# Editing a nanobody against a DUF493 domain protein

The target is a DUF493 domain-containing protein from Campylobacterales, possibly one domain of it: MIDLSKETLALNYPCTWIYKLVCHHEKDIKEIVVDVLKTREHSVKESKTSSKGKYKSYSLELLVHNEDDRKELYKLLSDHEHIKMII

The starting binder is a nanobody (VHH): QVQLQESGGGLVQPGGSLTLSCAASGYTFFIGIMGWFRQAPGKENEGVAAINTFDGRTTYADSVKGRFTISRDNAKDTVYLRMNSLKPEDTAIYYCASYVFDEDLDKPYYYWGQGTQVTVSS

This is the structural model for those sequences.
Amino acid sequence: MIDLSKETLALNYPCTWIYKLVCHHEKDIKEIVVDVLKTREHSVKESKTSSKGKYKSYSLELLVHNEDDRKELYKLLSDHEHIKMII
Amino acid sequence: QVQLQESGGGLVQPGGSLTLSCAASGYTFFIGIMGWFRQAPGKENEGVAAINTFDGRTTYADSVKGRFTISRDNAKDTVYLRMNSLKPEDTAIYYCASYVFDEDLDKPYYYWGQGTQVTVSS
């Protein structure tokens, strides 16, 4: 959740962060996430299915240690061939 | 196809307020992020504010923190930028932008509105 304090959007690390991912419905999200995260503890939960059923969205939740960690994970997830969208 | 319609721009005096709005339509899966960028004459585009549509997280450029507020009406797929304490430096064309996954295109895109002029008189 975004900290809405007037001074900054800075997060208090370490903190739990949630990435929203989109993948094709045929892909195994758990395999994709492990491919990126290796042994890091996380949870992943399916969220929405597209109207034609071709895509699913997921919430990937894990502890992030600092800003560089959060940004590096974003880049690694964004670069994965089967992750079609991340936010 | 995705369409973004901005409104609310105009001419104001320094210290004045304006509220911009942007309505999104024509998407086929979901809108991930909506936000505002601005471009002043002779300058590059500057990100102003953005809101994450699934958890409501917001971000702001340092130059507008404390003066501008982004908000979203979930029922209407509409975002607002409330701009208070306007300065001549805020003069720019303000563009609504949206990061949208389109099932028919099989990928996300950034979509942009036509822009709305904000002029803070000096």

The site combines a strand surface, including the target's Trp17, Val22, Tyr55, Met85 and Ile87, with a lysine-bearing loop from Ser50 to Lys54. All three of the nanobody's binding loops, CDR1 to CDR3, reach it. Residues are numbered sequentially along each chain, not by an antibody scheme.

Every structure here is predicted, and every outcome comes from comparing computed scores, not from measurement. Each mutant is built on and compared with the working design, the best so far.

## p.Arg57Lys

With p.Arg57Lys, predicted affinity falls sharply. Arg57 in CDR2 rests against the target's Trp17, whereas the mutant cannot be placed reliably. Lysine keeps the charge, so the missing feature may be arginine's flat guanidinium group, which suits an aromatic ring.

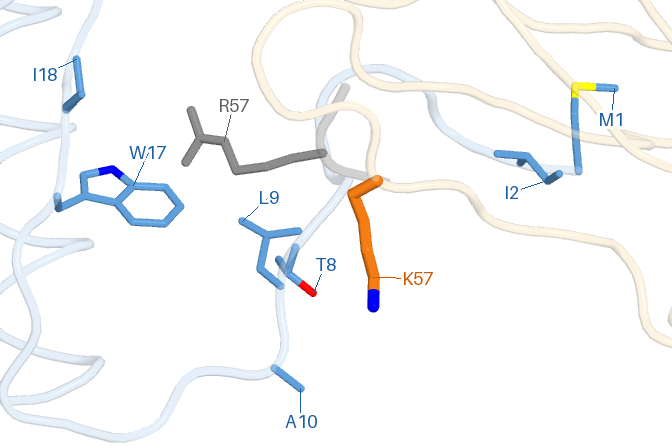
Close-up of p.Arg57Lys near the target's Leu9 and Trp17, with the old side chain gray, the new one orange and target residues blue. In every panel, a dashed line is a polar contact in that particular model; the text counts only contacts that most of the models share.

## p.Asp55Asn + p.Val100Ser

The pair p.Asp55Asn + p.Val100Ser leaves the score essentially unchanged and is not kept. Neither side chain at CDR2 position 55 engages the target consistently, and both at CDR3 position 100 only graze the target's Met85. There seems to be little contact to lose.

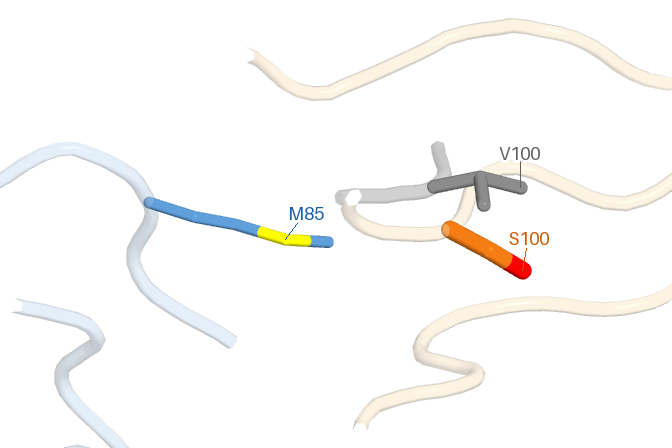
The p.Val100Ser edit beside the target's Met85.

## p.Thr58Met + p.Phe101Leu

Combining p.Thr58Met + p.Phe101Leu is computed to be strongly unfavorable. Thr58 in CDR2 only brushes the target's Leu4, while Phe101 in CDR3 nestles among the target's Val22, Tyr55, Lys84 and Met85. The mutant's placement is uncertain. Losing the ring is a plausible cause, but this pair cannot separate the edits.

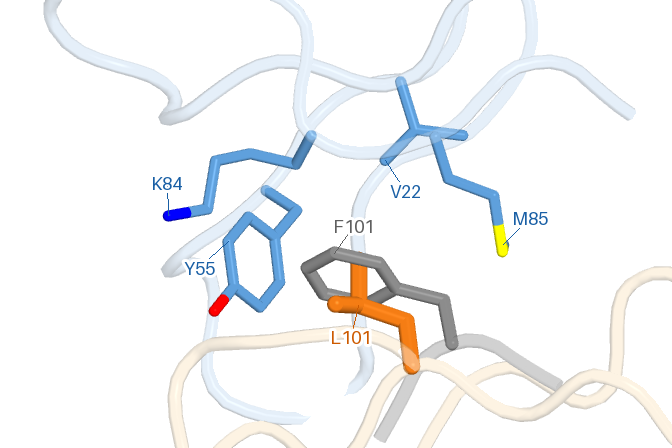
The p.Phe101Leu edit among the target's Val22, Tyr55, Lys84 and Met85.

## p.Phe29Tyr + p.Gly32Val

The CDR1 mutant p.Phe29Tyr + p.Gly32Val is far inferior by the score. Phe29 lies against the target's Val22, Thr49, Ser50 and Tyr55, and Gly32 skims the target's Met85 and Ile87. No dependable complex emerges for the mutant. Both edits add bulk, and either might crowd the interface.

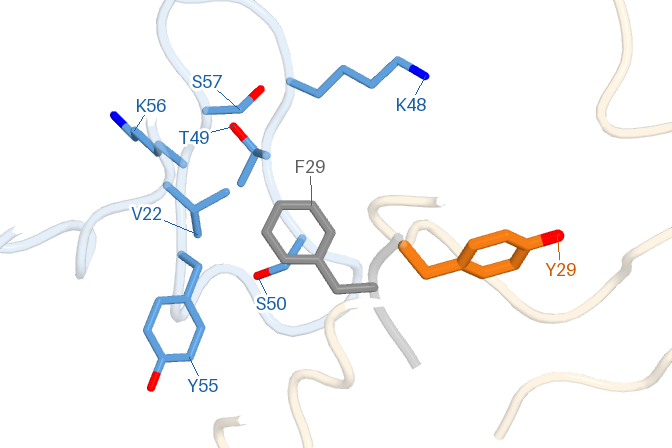
The p.Phe29Tyr edit near the target's Val22, Thr49, Ser50 and Tyr55.

## p.Phe101Leu

Predicted affinity falls with p.Phe101Leu alone, though less than when p.Thr58Met accompanies it. Again the binder has no reliable placement. Leucine is hydrophobic too, but probably cannot span the target's Val22, Tyr55, Lys84 and Met85 as the flat ring does.

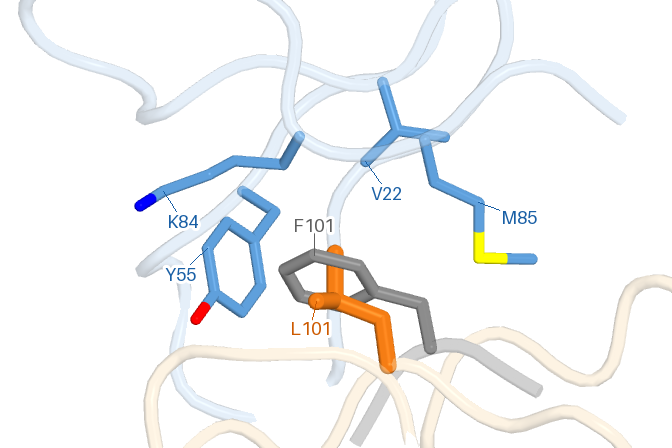
The single edit p.Phe101Leu with the target's Val22, Tyr55, Lys84 and Met85.

## p.Tyr99Met + p.Pro108Lys

For p.Tyr99Met + p.Pro108Lys, the computed effect is very unfavorable. Both original CDR3 residues touch the target's Met85, and Tyr99 also covers the target's Ile87. The mutant yields no trustworthy structure. Flexible chains replace two rings on a nonpolar patch, and either exchange could be responsible.

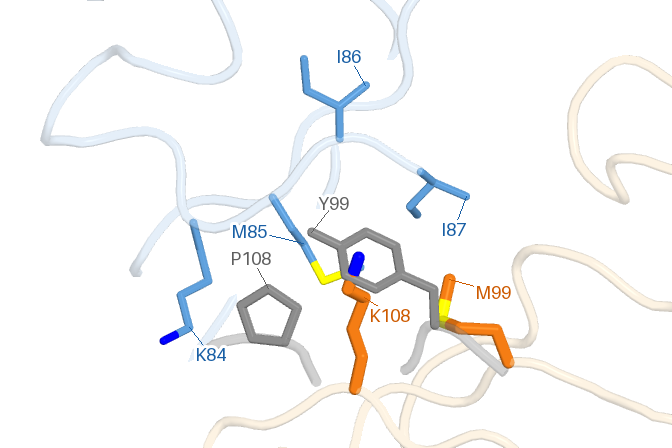
The p.Tyr99Met + p.Pro108Lys edits near the target's Met85 and Ile87.

## p.Thr53Ile

With p.Thr53Ile, predicted affinity rises, and this mutant becomes the working design. Neither threonine nor isoleucine at this CDR2 position holds a lasting contact with the target. Instead the binder repositions: its Ile31 meets the target's Lys20, Val22 and Met85, while its Phe29 leaves the target's Ser50. The benefit appears indirect, perhaps arising from how the loops sit together.

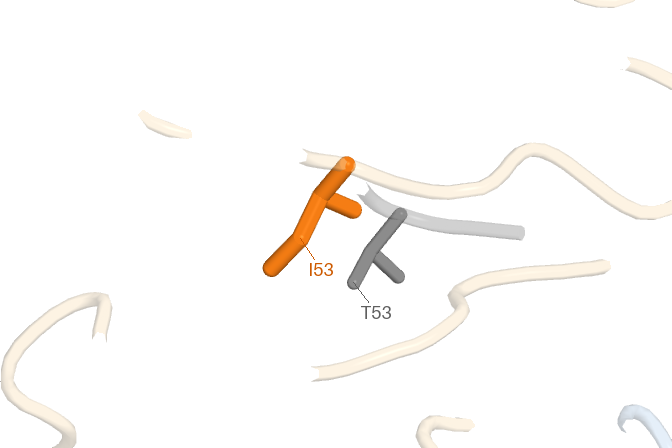
The p.Thr53Ile edit, with no target residue close enough to be drawn.

## p.Lys107Glu

By the score, p.Lys107Glu is about level with the working design, which stands. This CDR3 position has no persistent target partner with either charge, which may explain why the reversal matters so little.

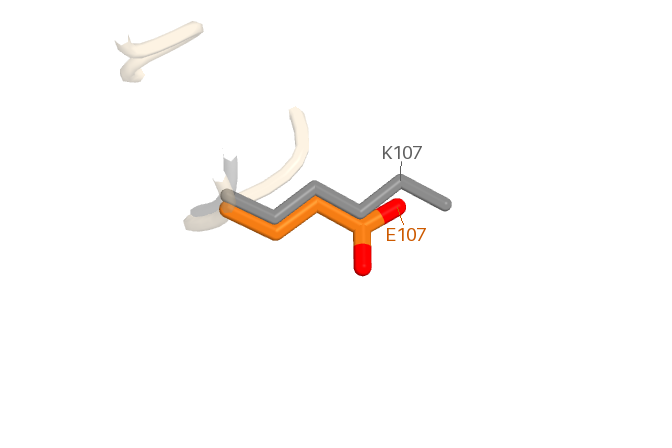
The p.Lys107Glu edit, with no target residue near enough to show.

## p.Glu103Asp

Predicted affinity falls steeply with p.Glu103Asp. Glu103 in CDR3 hydrogen-bonds to the target's Ser50 and the backbone from Ser51 to Lys54, and leans on the target's Tyr55. Aspartate keeps only the contacts with Ser50 and Lys52, and CDR1 contacts also rearrange. The charge is the same, so the side chain is probably too short to engage the whole loop.

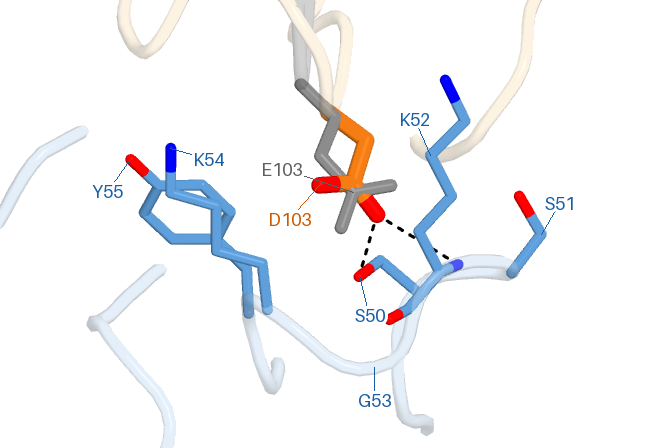
The p.Glu103Asp edit at the target's Ser50 to Tyr55.

## p.Phe54Gln

The p.Phe54Gln edit is computed to be roughly neutral and is not adopted. In the working design, Phe54 of CDR2 rests against the target's Lys48. Glutamine instead hydrogen-bonds to the target's Ser47, while the binder's Ile31 loses the target's Met85. The polar contact may offset the lost packing.

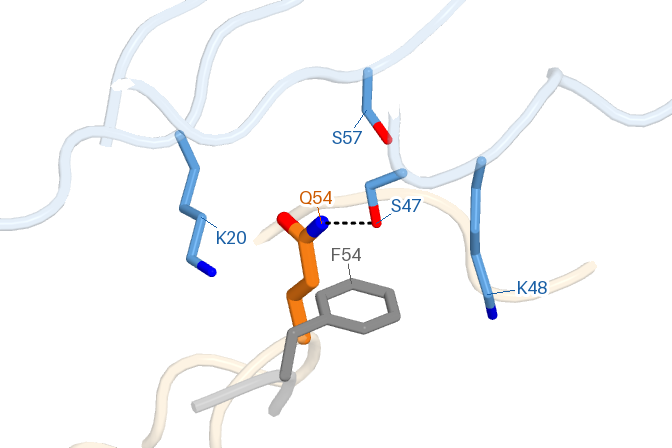
The p.Phe54Gln edit near the target's Lys20, Ser47 and Lys48.

## p.Val100Ser + p.Lys107Glu

Together, p.Val100Ser + p.Lys107Glu are superior by the score, and both join p.Thr53Ile in the working design. Ser100 still only grazes the target's Met85, and Glu107 finds no regular partner.

The binder settles differently, however. Its Tyr27 gains the target's Ser51, and its Phe29 gains the target's Val22 and Lys48. Its Phe30 gives up the target's Lys48 and Ser50, and its Ile31 the target's Lys20. Each edit appeared earlier in a neutral mutant, so neither can take sole credit. An effect on CDR3 shape is possible, but the local contacts do not explain the gain.

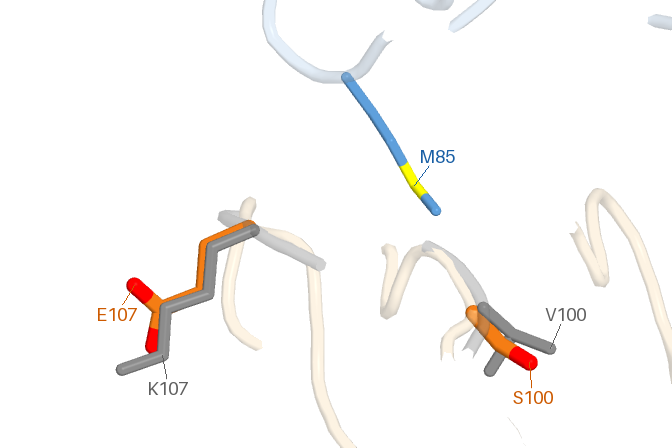
The p.Val100Ser + p.Lys107Glu edits, with the target's Met85.

## p.Ala50Trp

The p.Ala50Trp mutant is inferior by the score. Alanine and tryptophan at this CDR2 position both touch the target's Ile2, so the much larger side chain gains no new partner. Crowding is conceivable, though the contacts do not show it.

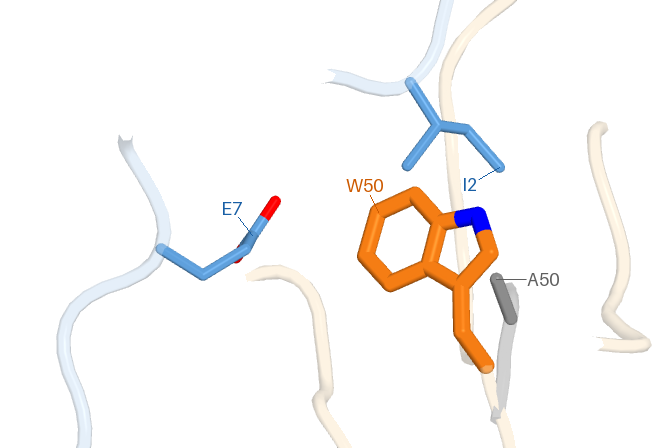
The p.Ala50Trp edit near the target's Ile2 and Glu7.

## p.Ile33Val + p.Glu103Asp

A large fall in predicted affinity follows p.Ile33Val + p.Glu103Asp. Ile33 in CDR1 bridges the target's Leu4 and Ile87, and Glu103 grips the target's Ser50 to Lys54 loop. With both shortened, the binding mode is uncertain. Since p.Glu103Asp was already costly alone, this says little about valine.

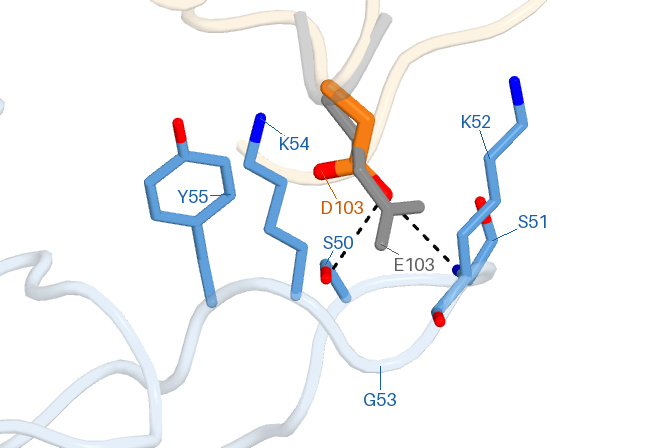
The p.Glu103Asp edit of this pair beside the target's Ser50 to Tyr55.

## p.Thr59Val + p.Asp104Asn

The mutant p.Thr59Val + p.Asp104Asn is computed to be highly unfavorable. Valine at CDR2 position 59 still touches the target's Leu4 and Glu7, but lacks threonine's hydrogen bond to Glu7. In CDR3, Asp104's salt bridge with the target's Lys52 becomes a neutral hydrogen bond.

The binder's Tyr27 and Phe30 also lose contacts, while its Phe37 gains the target's Met1. Both edits preserve shape but remove polar chemistry, and their shares of the loss are unknown.

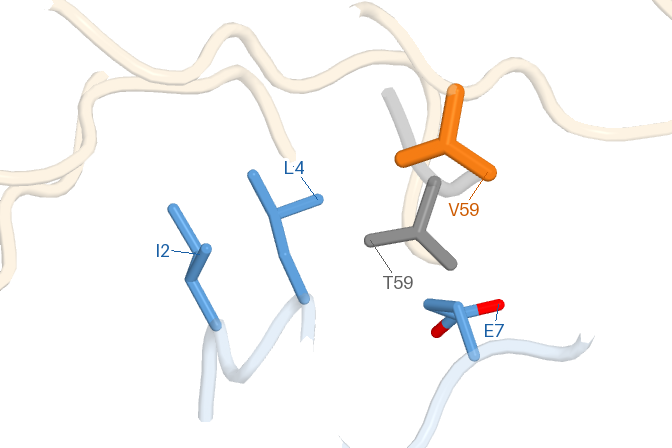
The p.Thr59Val edit near the target's Ile2, Leu4 and Glu7.

## p.Glu103Asp

Applied alone to the current working design, p.Glu103Asp is again far inferior by the score. Glutamate's hydrogen bonds to the target's loop vanish, and aspartate makes only glancing contact with the target's Ser50, Ser51, Lys52 and Tyr55. The repeat on a different background supports the inference that reach matters here.

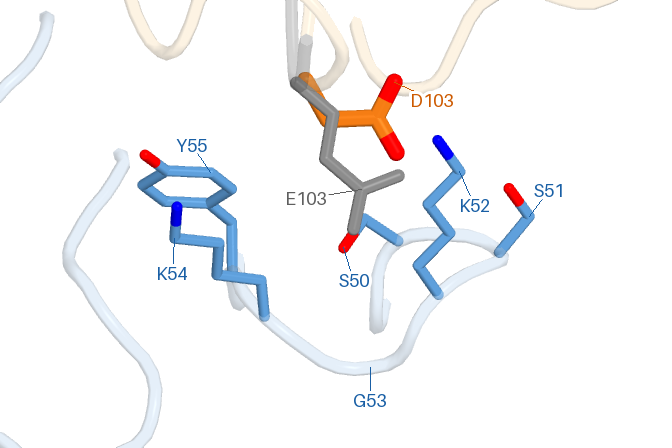
The single edit p.Glu103Asp facing the target's Ser50 to Tyr55.

## p.Phe54Tyr + p.Asp106Ile

Predicted affinity falls heavily for p.Phe54Tyr + p.Asp106Ile, and the complex cannot be modelled with confidence. Phe54 in the working design now lies against the target's Lys20. Asp106 in CDR3 forms a salt bridge with the target's Lys54 and a hydrogen bond with the target's Tyr55, neither of which an isoleucine side chain can make. As position 54 tolerated glutamine, p.Asp106Ile is the likelier cause, though it is not isolated.

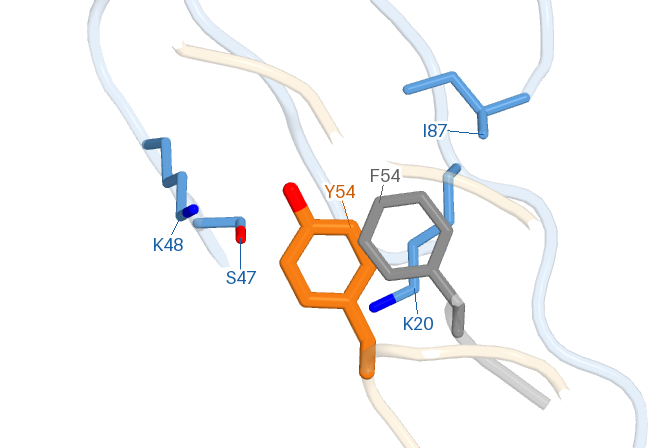
The p.Phe54Tyr edit near the target's Lys20, Ser47, Lys48 and Ile87.

## p.Thr59Asp + p.Phe101Leu

The computed effect of p.Thr59Asp + p.Phe101Leu is strongly unfavorable. Asp59 keeps the target's Leu4 but loses the hydrogen bond to the target's Glu7, whose charge may repel it. Leu101 retains the target's Tyr55 and Met85 but no longer reaches Val22 or Lys84.

The binder moves, and its Tyr27 and Phe29 shed contacts. New bonds from its Asp106 and Glu107 to the target's Lys84 evidently do not compensate.

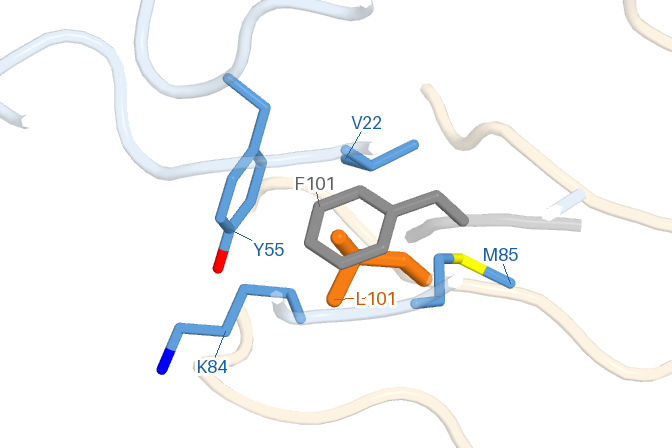
The p.Phe101Leu edit of this pair amid the target's Val22, Tyr55, Lys84 and Met85.

## p.Phe101Trp

With p.Phe101Trp, predicted affinity falls. Tryptophan keeps all of phenylalanine's partners, but the binder's nearby Glu103 loses hydrogen bonds to the target's Ser50 and Lys52 backbone. The larger ring may displace that neighbor. Taken with the leucine mutants, this suggests a site sized for phenylalanine.

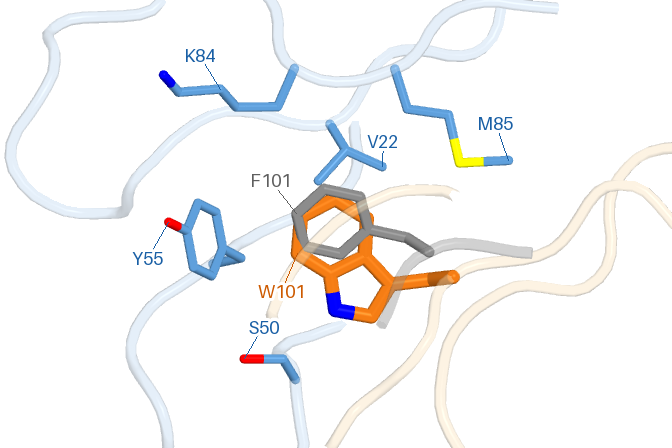
The p.Phe101Trp edit near the target's Val22, Ser50, Tyr55, Lys84 and Met85.

## p.Gly32Ser

By the score, p.Gly32Ser is much inferior. Serine presses against the target's Ile87, which glycine only skims. However, the binder's Phe29 loses the target's Val22, Thr49 and Ser50, with its Phe30 picking up Ser50. CDR1 may need glycine's small size or backbone freedom, which would also fit the earlier valine-containing mutant.

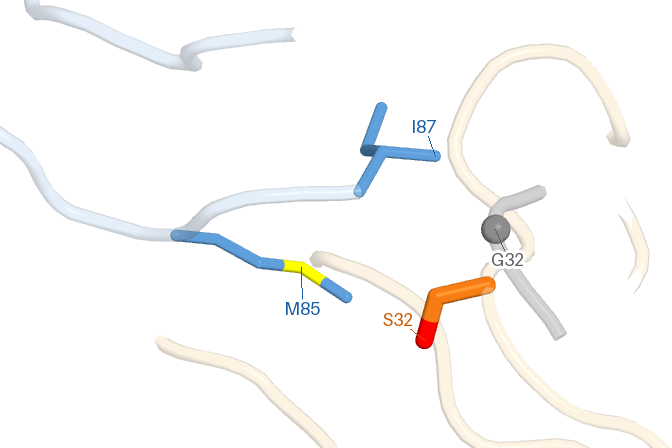
The p.Gly32Ser edit beside the target's Met85 and Ile87.

## The resulting design

The best design carries p.Thr53Ile + p.Val100Ser + p.Lys107Glu: QVQLQESGGGLVQPGGSLTLSCAASGYTFFIGIMGWFRQAPGKENEGVAAINIFDGRTTYADSVKGRFTISRDNAKDTVYLRMNSLKPEDTAIYYCASYSFDEDLDEPYYYWGQGTQVTVSS

It is far superior to the start by the score, although its predicted interface is only moderately confident.

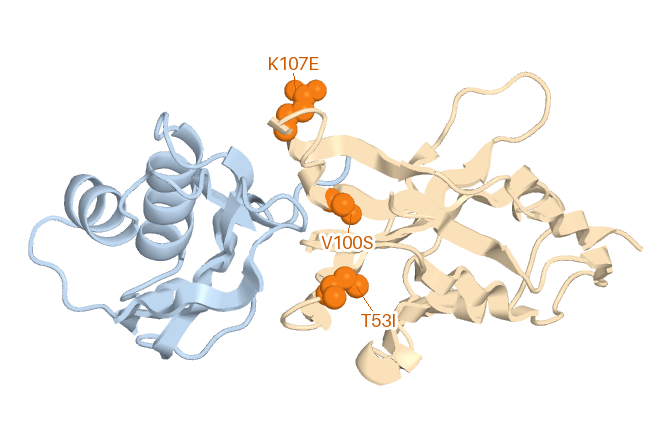
The whole final complex, with the target pale blue, the binder pale orange and side chains that differ from the start as orange spheres.

## What this target wants

On the strand surface around the target's Val22, Tyr55, Met85 and Ile87, the predictions favor well-fitted hydrophobic side chains. The binder's Phe101 is best supported, outscoring both leucine and tryptophan. Phe29, Phe30, Ile33, Tyr99 and Pro108 complete the cover, though none was edited alone.

At the target's Ser50 to Lys54 loop, the predictions favor acidic partners: a glutamate at binder position 103, long enough to reach along the backbone, and probably Asp104 and Asp106 opposite the target's Lys52 and Lys54. They also favor the binder's Arg57 against the target's Trp17 and, less certainly, its Thr59 bonded to the target's Glu7.

Avoid shortening Glu103, resizing Phe101, swapping Arg57 for lysine or adding bulk at Gly32 and Ala50. The computed gains come from binder positions 53, 100 and 107, which have little or no direct contact with the target, so the predictions favor keeping the main contacts and varying the residues around them.